# A helical minibinder against a Flavobacteriaceae four helix bundle

The target is a four helix bundle protein from Flavobacteriaceae, and the sequence here may be just one domain of it.

Target sequence: MKFDLESRLIQFSVDIIKVADHSMNNSYSSNHLCKQLIRSSTTAALNYGKAQSAESHKDFLHKMKIALKELKESMMNLKIQKGASLIKNKTEVEN

The site is mostly helical. It combines hydrophobic target residues, including F12, I16, V19, L37, M64, L68, L71, M75 and L78, with polar S41, S74 and Q81 and the lysines K65, K72, K79 and K82. The binder has 63 residues and meets it with two helices.

Starting binder: MMLPVIEFDLWLLRAERRAIAALRDATGSRELKREARELIAEYDEEIREYEALRREVRREAAQ

The two are predicted to dock like this:
């Protein structure tokens, strides 16, 4: 179980970085968000790696909660980008 | 332009959901399982909103 979780999370971070690099050329807004999402995902993977080295069960739980927080922030960044894009389109049409 | 952004965001949301599900399944902590399940529910809601947006954009493009 332990080796499976670490490997899956590392691969997840690698996959995100590869796709984000491929997609950065699609728009300015997406490039900025992609950089933020790469940073959040990398931080989550690093916190999972630190959990593998945790000296106590309490330290492990703490690091995992930080990883979940970073993933929630990644989702919230997407919600903000979606909302900003919809507002911009509406404003341009009404003007 | 908007459709490629929607497709990327959907891919990312689904990839992150997979990582959270892996934590949910791997952890022995009831607290972490609960937090992971709650976050997955939030992800599923956001994925549904993006899928609805994708359908709307596709419908408008077909007109």
């Amino acid at each position: 179980m332990k080796f499976d979780l670490e490997s899956r999370l590392i691969q997840f971070s690698v996959d995100i970085i590869k796709v984000a690099d491929h997609s950065m050329n699609n728009s300015y807004s997406s490039n900025h968000l992609c950089k933020q999402l790469i940073r959040s995902s990398t931080t989550a993977a690093l916190n999972y790696g630190k959990a593998q080295s945790a000296e106590s069960h309490k330290d492990f739980l703490h690091k995992m909660k930080i990883a979940l927080k970073e993933l929630k922030e990644s989702m919230m960044n997407l919600k903000i980008q979606k909302g900003a894009s919809l507002i911009k389109n509406k404003t341009e049409v009404e003007n | 332009m908007m459709l490629p952004v929607i497709e990327f965001d959907l891919w990312l949301l689904r990839a992150e959901r997979r990582a959270i599900a892996a934590l949910r399944d791997a952890t022995g902590s009831r607290e972490l399982k609960r937090e992971a399940r709650e976050l997955i529910a939030e992800y599923d809601e956001e994925i549904r909103e993006y899928e609805a947006l994708r359908r709307e954009v596709r419908r408008e493009a077909a007109q």

All structures and effects on binding here come from computation, not experiment. Each variant is built on, and compared with, the best design so far, which I call the reference.

## Helix 1 and the target face around V19 and L78

With F8L and A19G, the binder is predicted to bind less strongly. In the starting design, binder F8 rests against target V19 and S23, and binder A19 against target F12. Both swaps trim side chains, and glycine also tends to destabilize helices, but the variant has no reliable pose to show which matters.

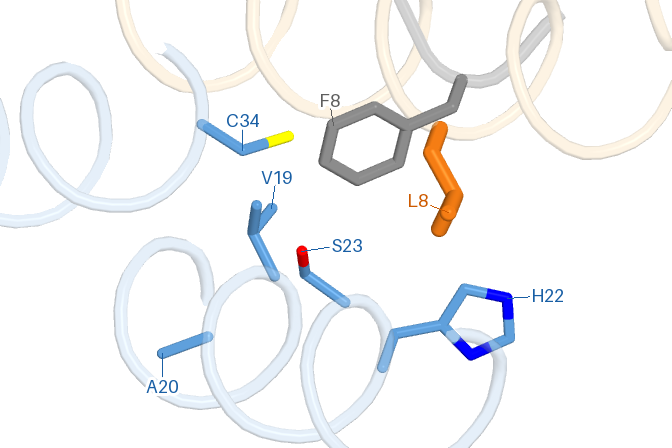
F8L near target V19, A20 and S23, with the old side chain gray, the new one orange and target residues blue. The close-ups each come from a single predicted structure, whose polar contacts are dashed; the text counts only contacts that most of the models share.

Here D9N raises predicted binding. The asparagine keeps the aspartate's contact with target L78 and adds a hydrogen bond to target Q81. A neutral amide plausibly suits this partly greasy spot better than a charge. The pose also shifts, bringing binder M1 to target Q81 and S85, so the gain may not be purely local. D9N joins the reference.

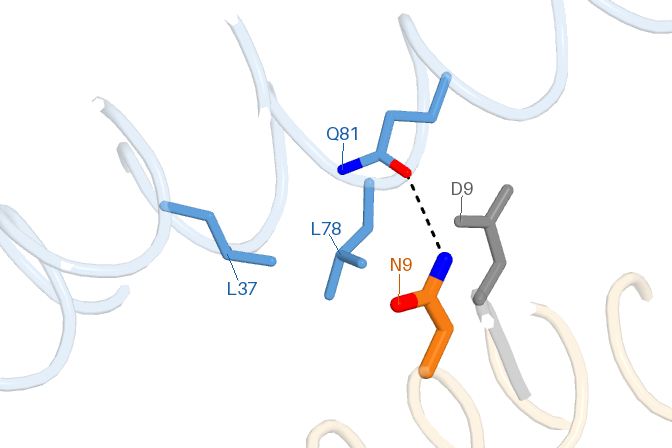
D9N with target L37, L78 and Q81.

The W11V and L39D variant shows greatly reduced predicted binding. In the reference, binder W11 touches target F12, and binder L39 lies against target L71 and K72. No trustworthy pose emerges. Losing a large ring and putting a charge beside a leucine could each be costly.

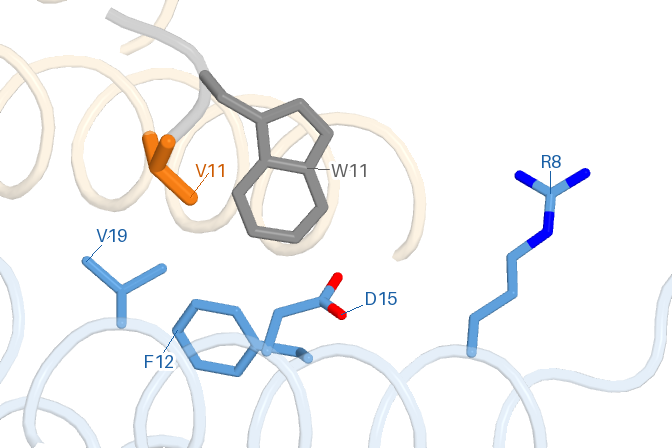
W11V with target R8, F12, D15 and V19.

Next comes F8L with L39Y, which sharply weakens modelled binding. Binder F8 now covers target F12, D15, I16 and V19, and leucine would offer less surface. Tyrosine might crowd the space by target L71 and K72. Without a dependable pose, neither idea can be checked.

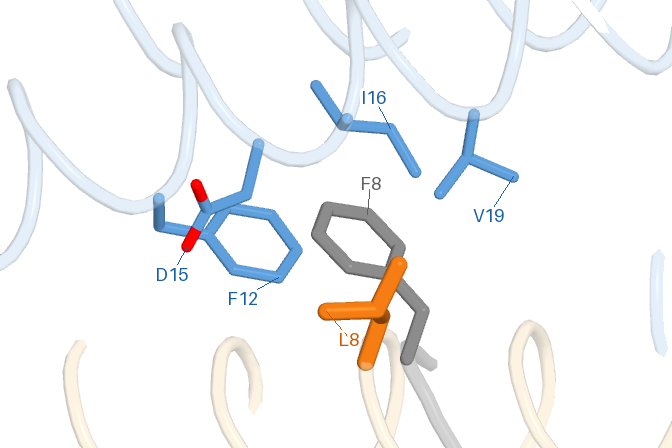
F8L with target F12, D15, I16 and V19.

If the reference takes L12F alone, it is expected to bind far less strongly. Binder L12 nestles against target F12 and L37, whereas the variant cannot be placed with confidence. The larger ring may not fit among its present neighbors.

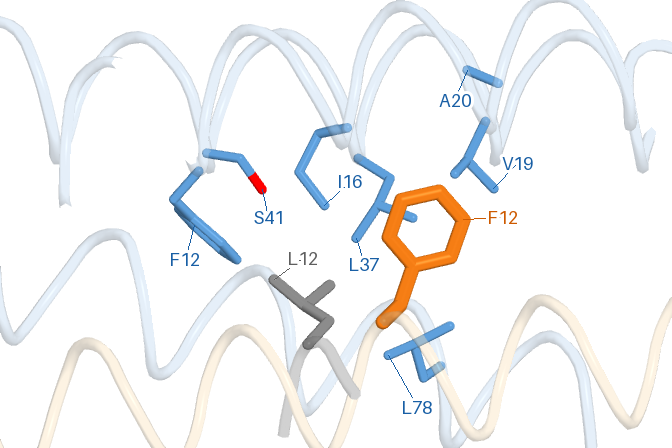
L12F with target F12, I16, L37 and L78.

Here N9D with E16G lowers predicted binding steeply, leaving no credible pose. N9D undoes the earlier gain at target Q81. E16G removes a side chain that hydrogen bonds to target S41 and S74 and touches L71, and it puts glycine in mid-helix. Both probably contribute.

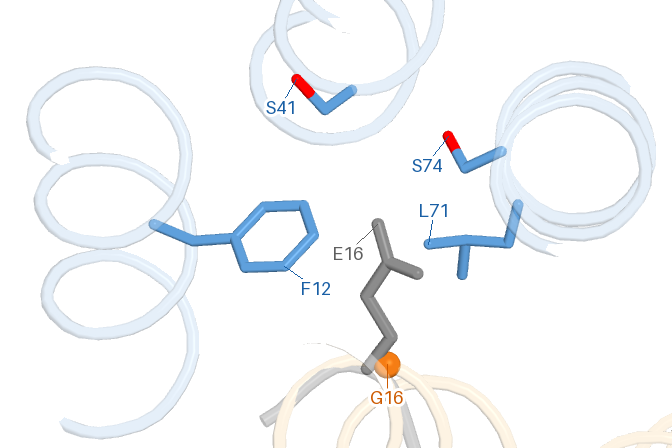
E16G with target F12, S41, L71 and S74.

## Helix 2 and the middle of the site

The L39I, Y43S and E49D variant shows much poorer predicted binding. In the reference, binder L39 meets target L71 and K72, binder Y43 lies on target M75 and hydrogen bonds to the L71 backbone, and binder E49 forms a salt bridge with target K82. Serine and aspartate have shorter reach, and isoleucine changes the shape, but the pose is too uncertain to separate their effects.

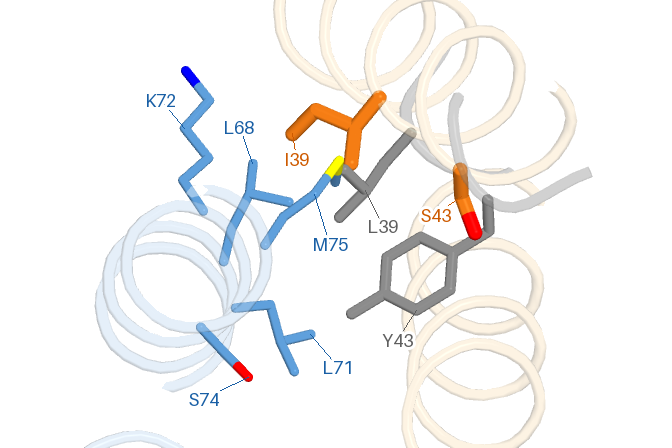
L39I and Y43S with target L71, K72 and M75.

On helix 1, E16F by itself weakens modelled binding. The ring contacts target F12, I16, S41, L71 and S74, but the glutamate's hydrogen bonds to both serines disappear, and binder W11 leaves target F12. In this background, the added packing apparently does not repay those losses.

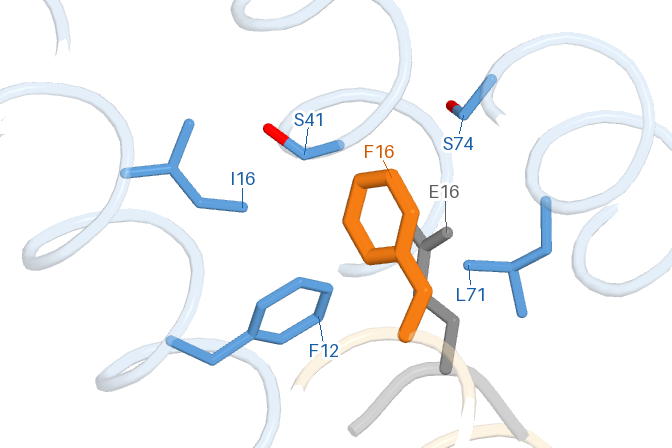
E16F with target F12, I16, S41, L71 and S74.

Given E31Y, the binder is predicted to bind less strongly. Binder E31 only grazes target K65, and the tyrosine finds no lasting partner. Binder E35 gains a salt bridge to target K72, while binder W11 again loses target F12. Removing a negative charge near a lysine may matter, though the contacts give no clear explanation.

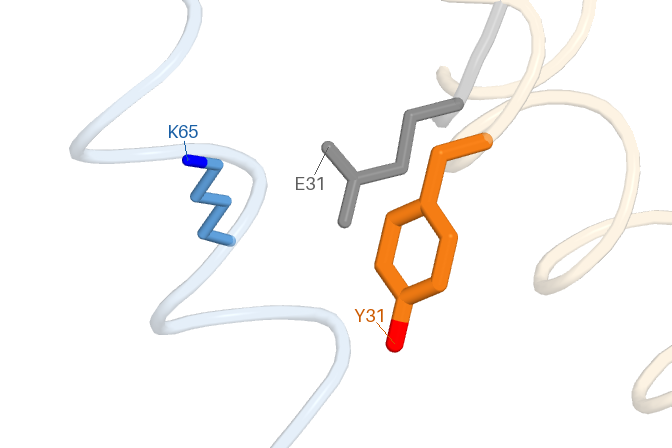
E31Y with target K65.

Here V5Q, L13W and Y50M together cause a large drop in predicted binding. Binder V5 is marginal to the interface, but binder L13 and Y50 both touch target L78, and Y50 also hydrogen bonds to its backbone. Methionine cannot make that bond, and tryptophan may be too bulky. No reliable pose is available to confirm either.

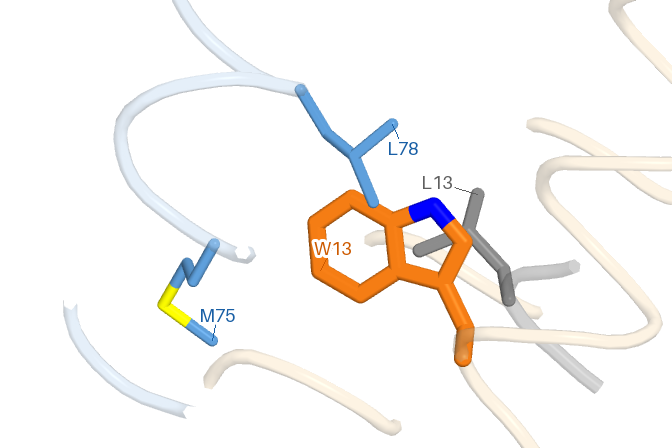
L13W with target M75 and L78.

## The hydrophobic stretch from target V19 to M64

The F8T, E16F and L32I variant shows greatly improved predicted binding. Binder F16 trades the glutamate's hydrogen bonds for contact with target F12, I16, L37, S41, L71 and S74. Binder T8 only brushes target V19 and S23, while binder W11 moves from target F12 to V19. Binder I32 adds target M64 to the leucine's L61 and K65.

Since E16F alone is unfavorable, the gain belongs to the combination. Perhaps a small residue at position 8 lets the helix settle around the new ring. All three swaps enter the reference.

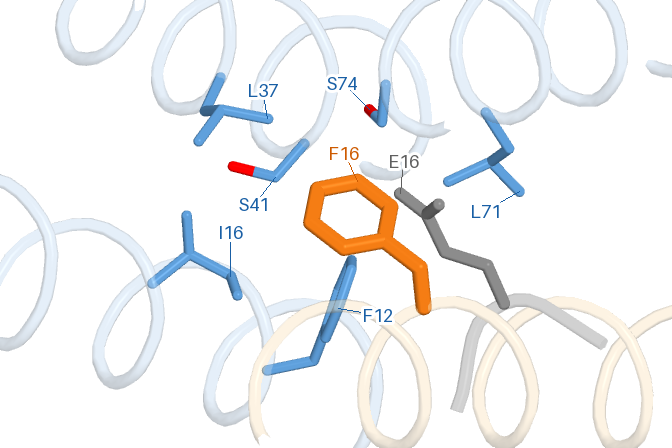
E16F with target F12, I16, L37, S41, L71 and S74.

Now L12F, paired with T27V, strengthens modelled binding. Binder L12 touches target V19 and L78, whereas its replacement spreads over target I16, V19, A20 and L37. In the binder's loop, valine makes steadier contact with target M64 than threonine does, a sensible hydrophobic match. The earlier loss with L12F suggests that the ring depends on its surroundings, possibly the room left by F8T, although T27V could also explain the gain. Both swaps are kept.

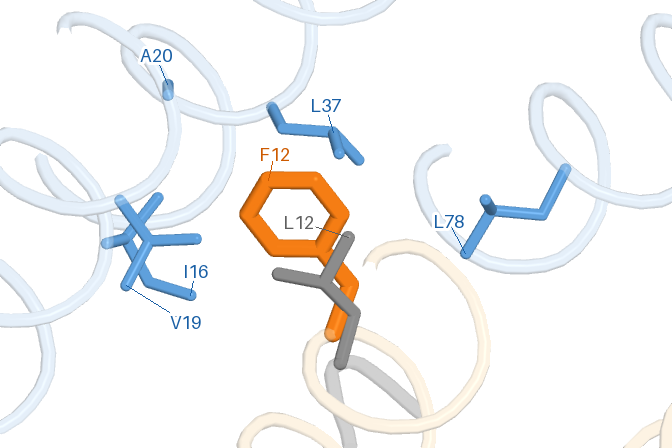
L12F with target I16, V19, A20, L37 and L78.

## The lysine edge and the neighboring core

With A26Q and E46V, the binder is expected to bind less strongly. Binder A26 touches target L5, but glutamine there has no stable contact. Binder E46 forms salt bridges with target K79 and K82, whereas the valine ends up by target L68 and K72 in a different pose. Losing the charge pairs may free the binder to move.

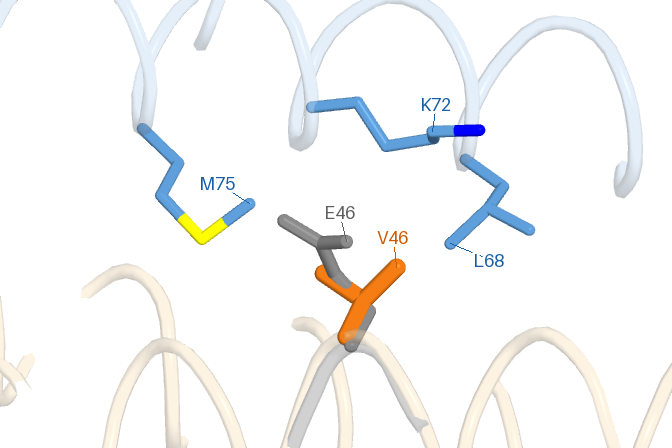
E46V with target L68, K72 and M75, the old binder laid onto the new pose.

Here E46W alone lowers predicted binding. Tryptophan lies against target M75, K79 and K82 but cannot form the glutamate's salt bridges. This single swap suggests that charge is worth more than extra surface at this position.

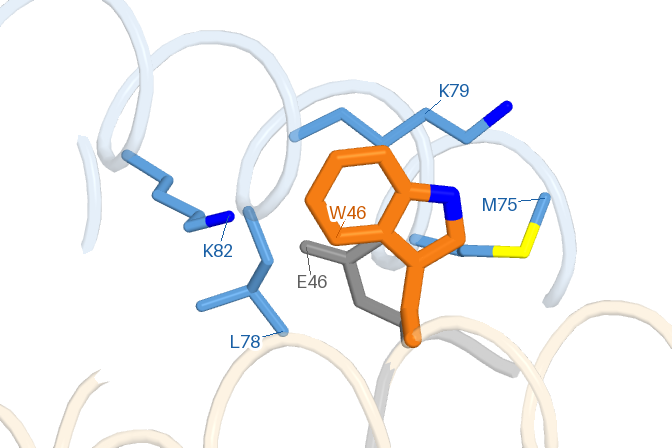
E46W with target M75, L78, K79 and K82.

The I20K variant shows severely reduced predicted binding. Binder I20 sits against target L71, while the lysine lands by target M64 in another pose. Burying a positive charge in a hydrophobic patch is expensive, which probably drives the rearrangement.

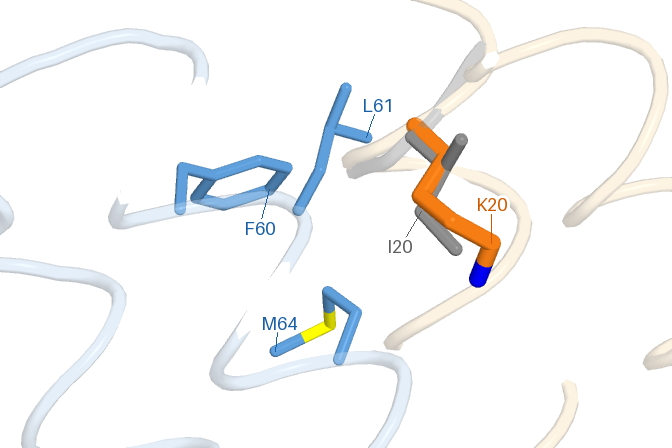
I20K with target F60, L61 and M64, the old binder laid onto the new pose.

Then comes V5Q with E42Q, which strengthens modelled binding. Binder V5 has no steady partner, and the glutamine lightly touches target S23, N25 and Q81. Binder Q42 keeps the contact with target M75 but gives up the glutamate's salt bridge to K72. These contacts do not readily explain the gain, and neither swap is tested alone. Both join the reference.

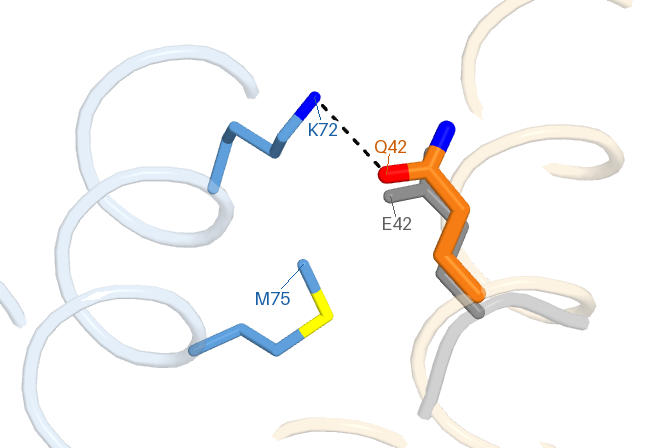
E42Q with target K72 and M75.

If the reference takes F12I, A15S and E46Y, it is predicted to bind less strongly. Binder I12 keeps target I16, V19 and L37 but loses A20 and L78. Binder S15 touches target F12, which the alanine hardly reaches. Binder Y46 lies along target M75, L78, K79 and K82 without salt bridges, and binder M1 loses its hydrogen bond to target S85. The result fits the other swaps at position 46, but the causes cannot be separated.

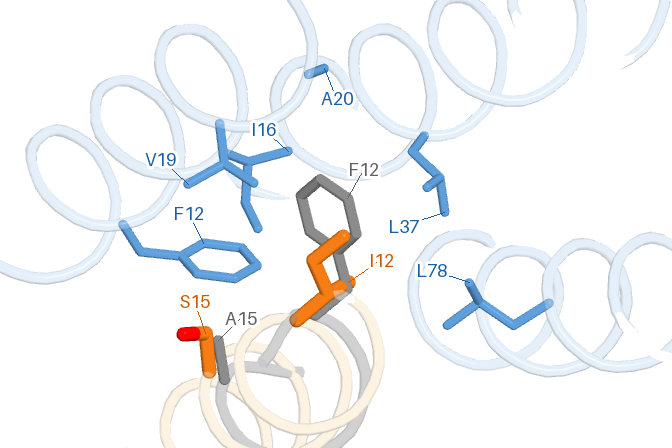
F12I and A15S with target F12, I16, V19, A20, L37 and L78.

## The whole interface

The best design carries V5Q, F8T, D9N, L12F, E16F, T27V, L32I and E42Q. It is predicted to bind far better than the start, with a confidently modelled interface.

Final binder: MMLPQIETNLWFLRAFRRAIAALRDAVGSREIKREARELIAQYDEEIREYEALRREVRREAAQ

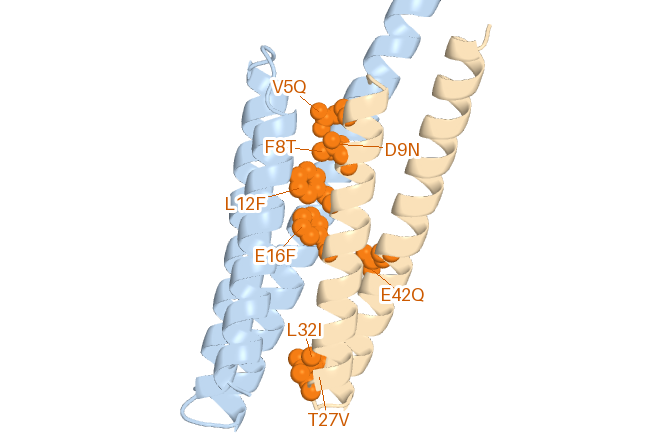
The final complex, with the target pale blue, the binder pale orange and side chains that differ from the start as orange spheres.

The predictions favor a hydrophobic center on helix 1. Binder F12 and F16 cover the target surface around I16, L37 and L78, flanked by binder W11, L13 and I20. Those two phenylalanines are favored only in combination with other swaps, in designs with a small threonine at position 8. Binder L23, V27 and I32 extend the nonpolar contact toward target L61, M64 and L68.

Around that center, the predictions favor a neutral amide at binder position 9, facing target Q81, and glutamate at 46, facing target K79 and K82. Binder E31 and E49 also pair with lysines, though the salt bridge from position 42 appears dispensable. Binder L39 and the backbone-bonding tyrosines Y43 and Y50 look worth keeping, although they are only changed alongside other swaps.

The clearest things to avoid are lysine at binder position 20 and trading the glutamates at 31 or 46 for aromatic bulk. Glycine in helix 1 also appears only in variants with weaker predicted binding.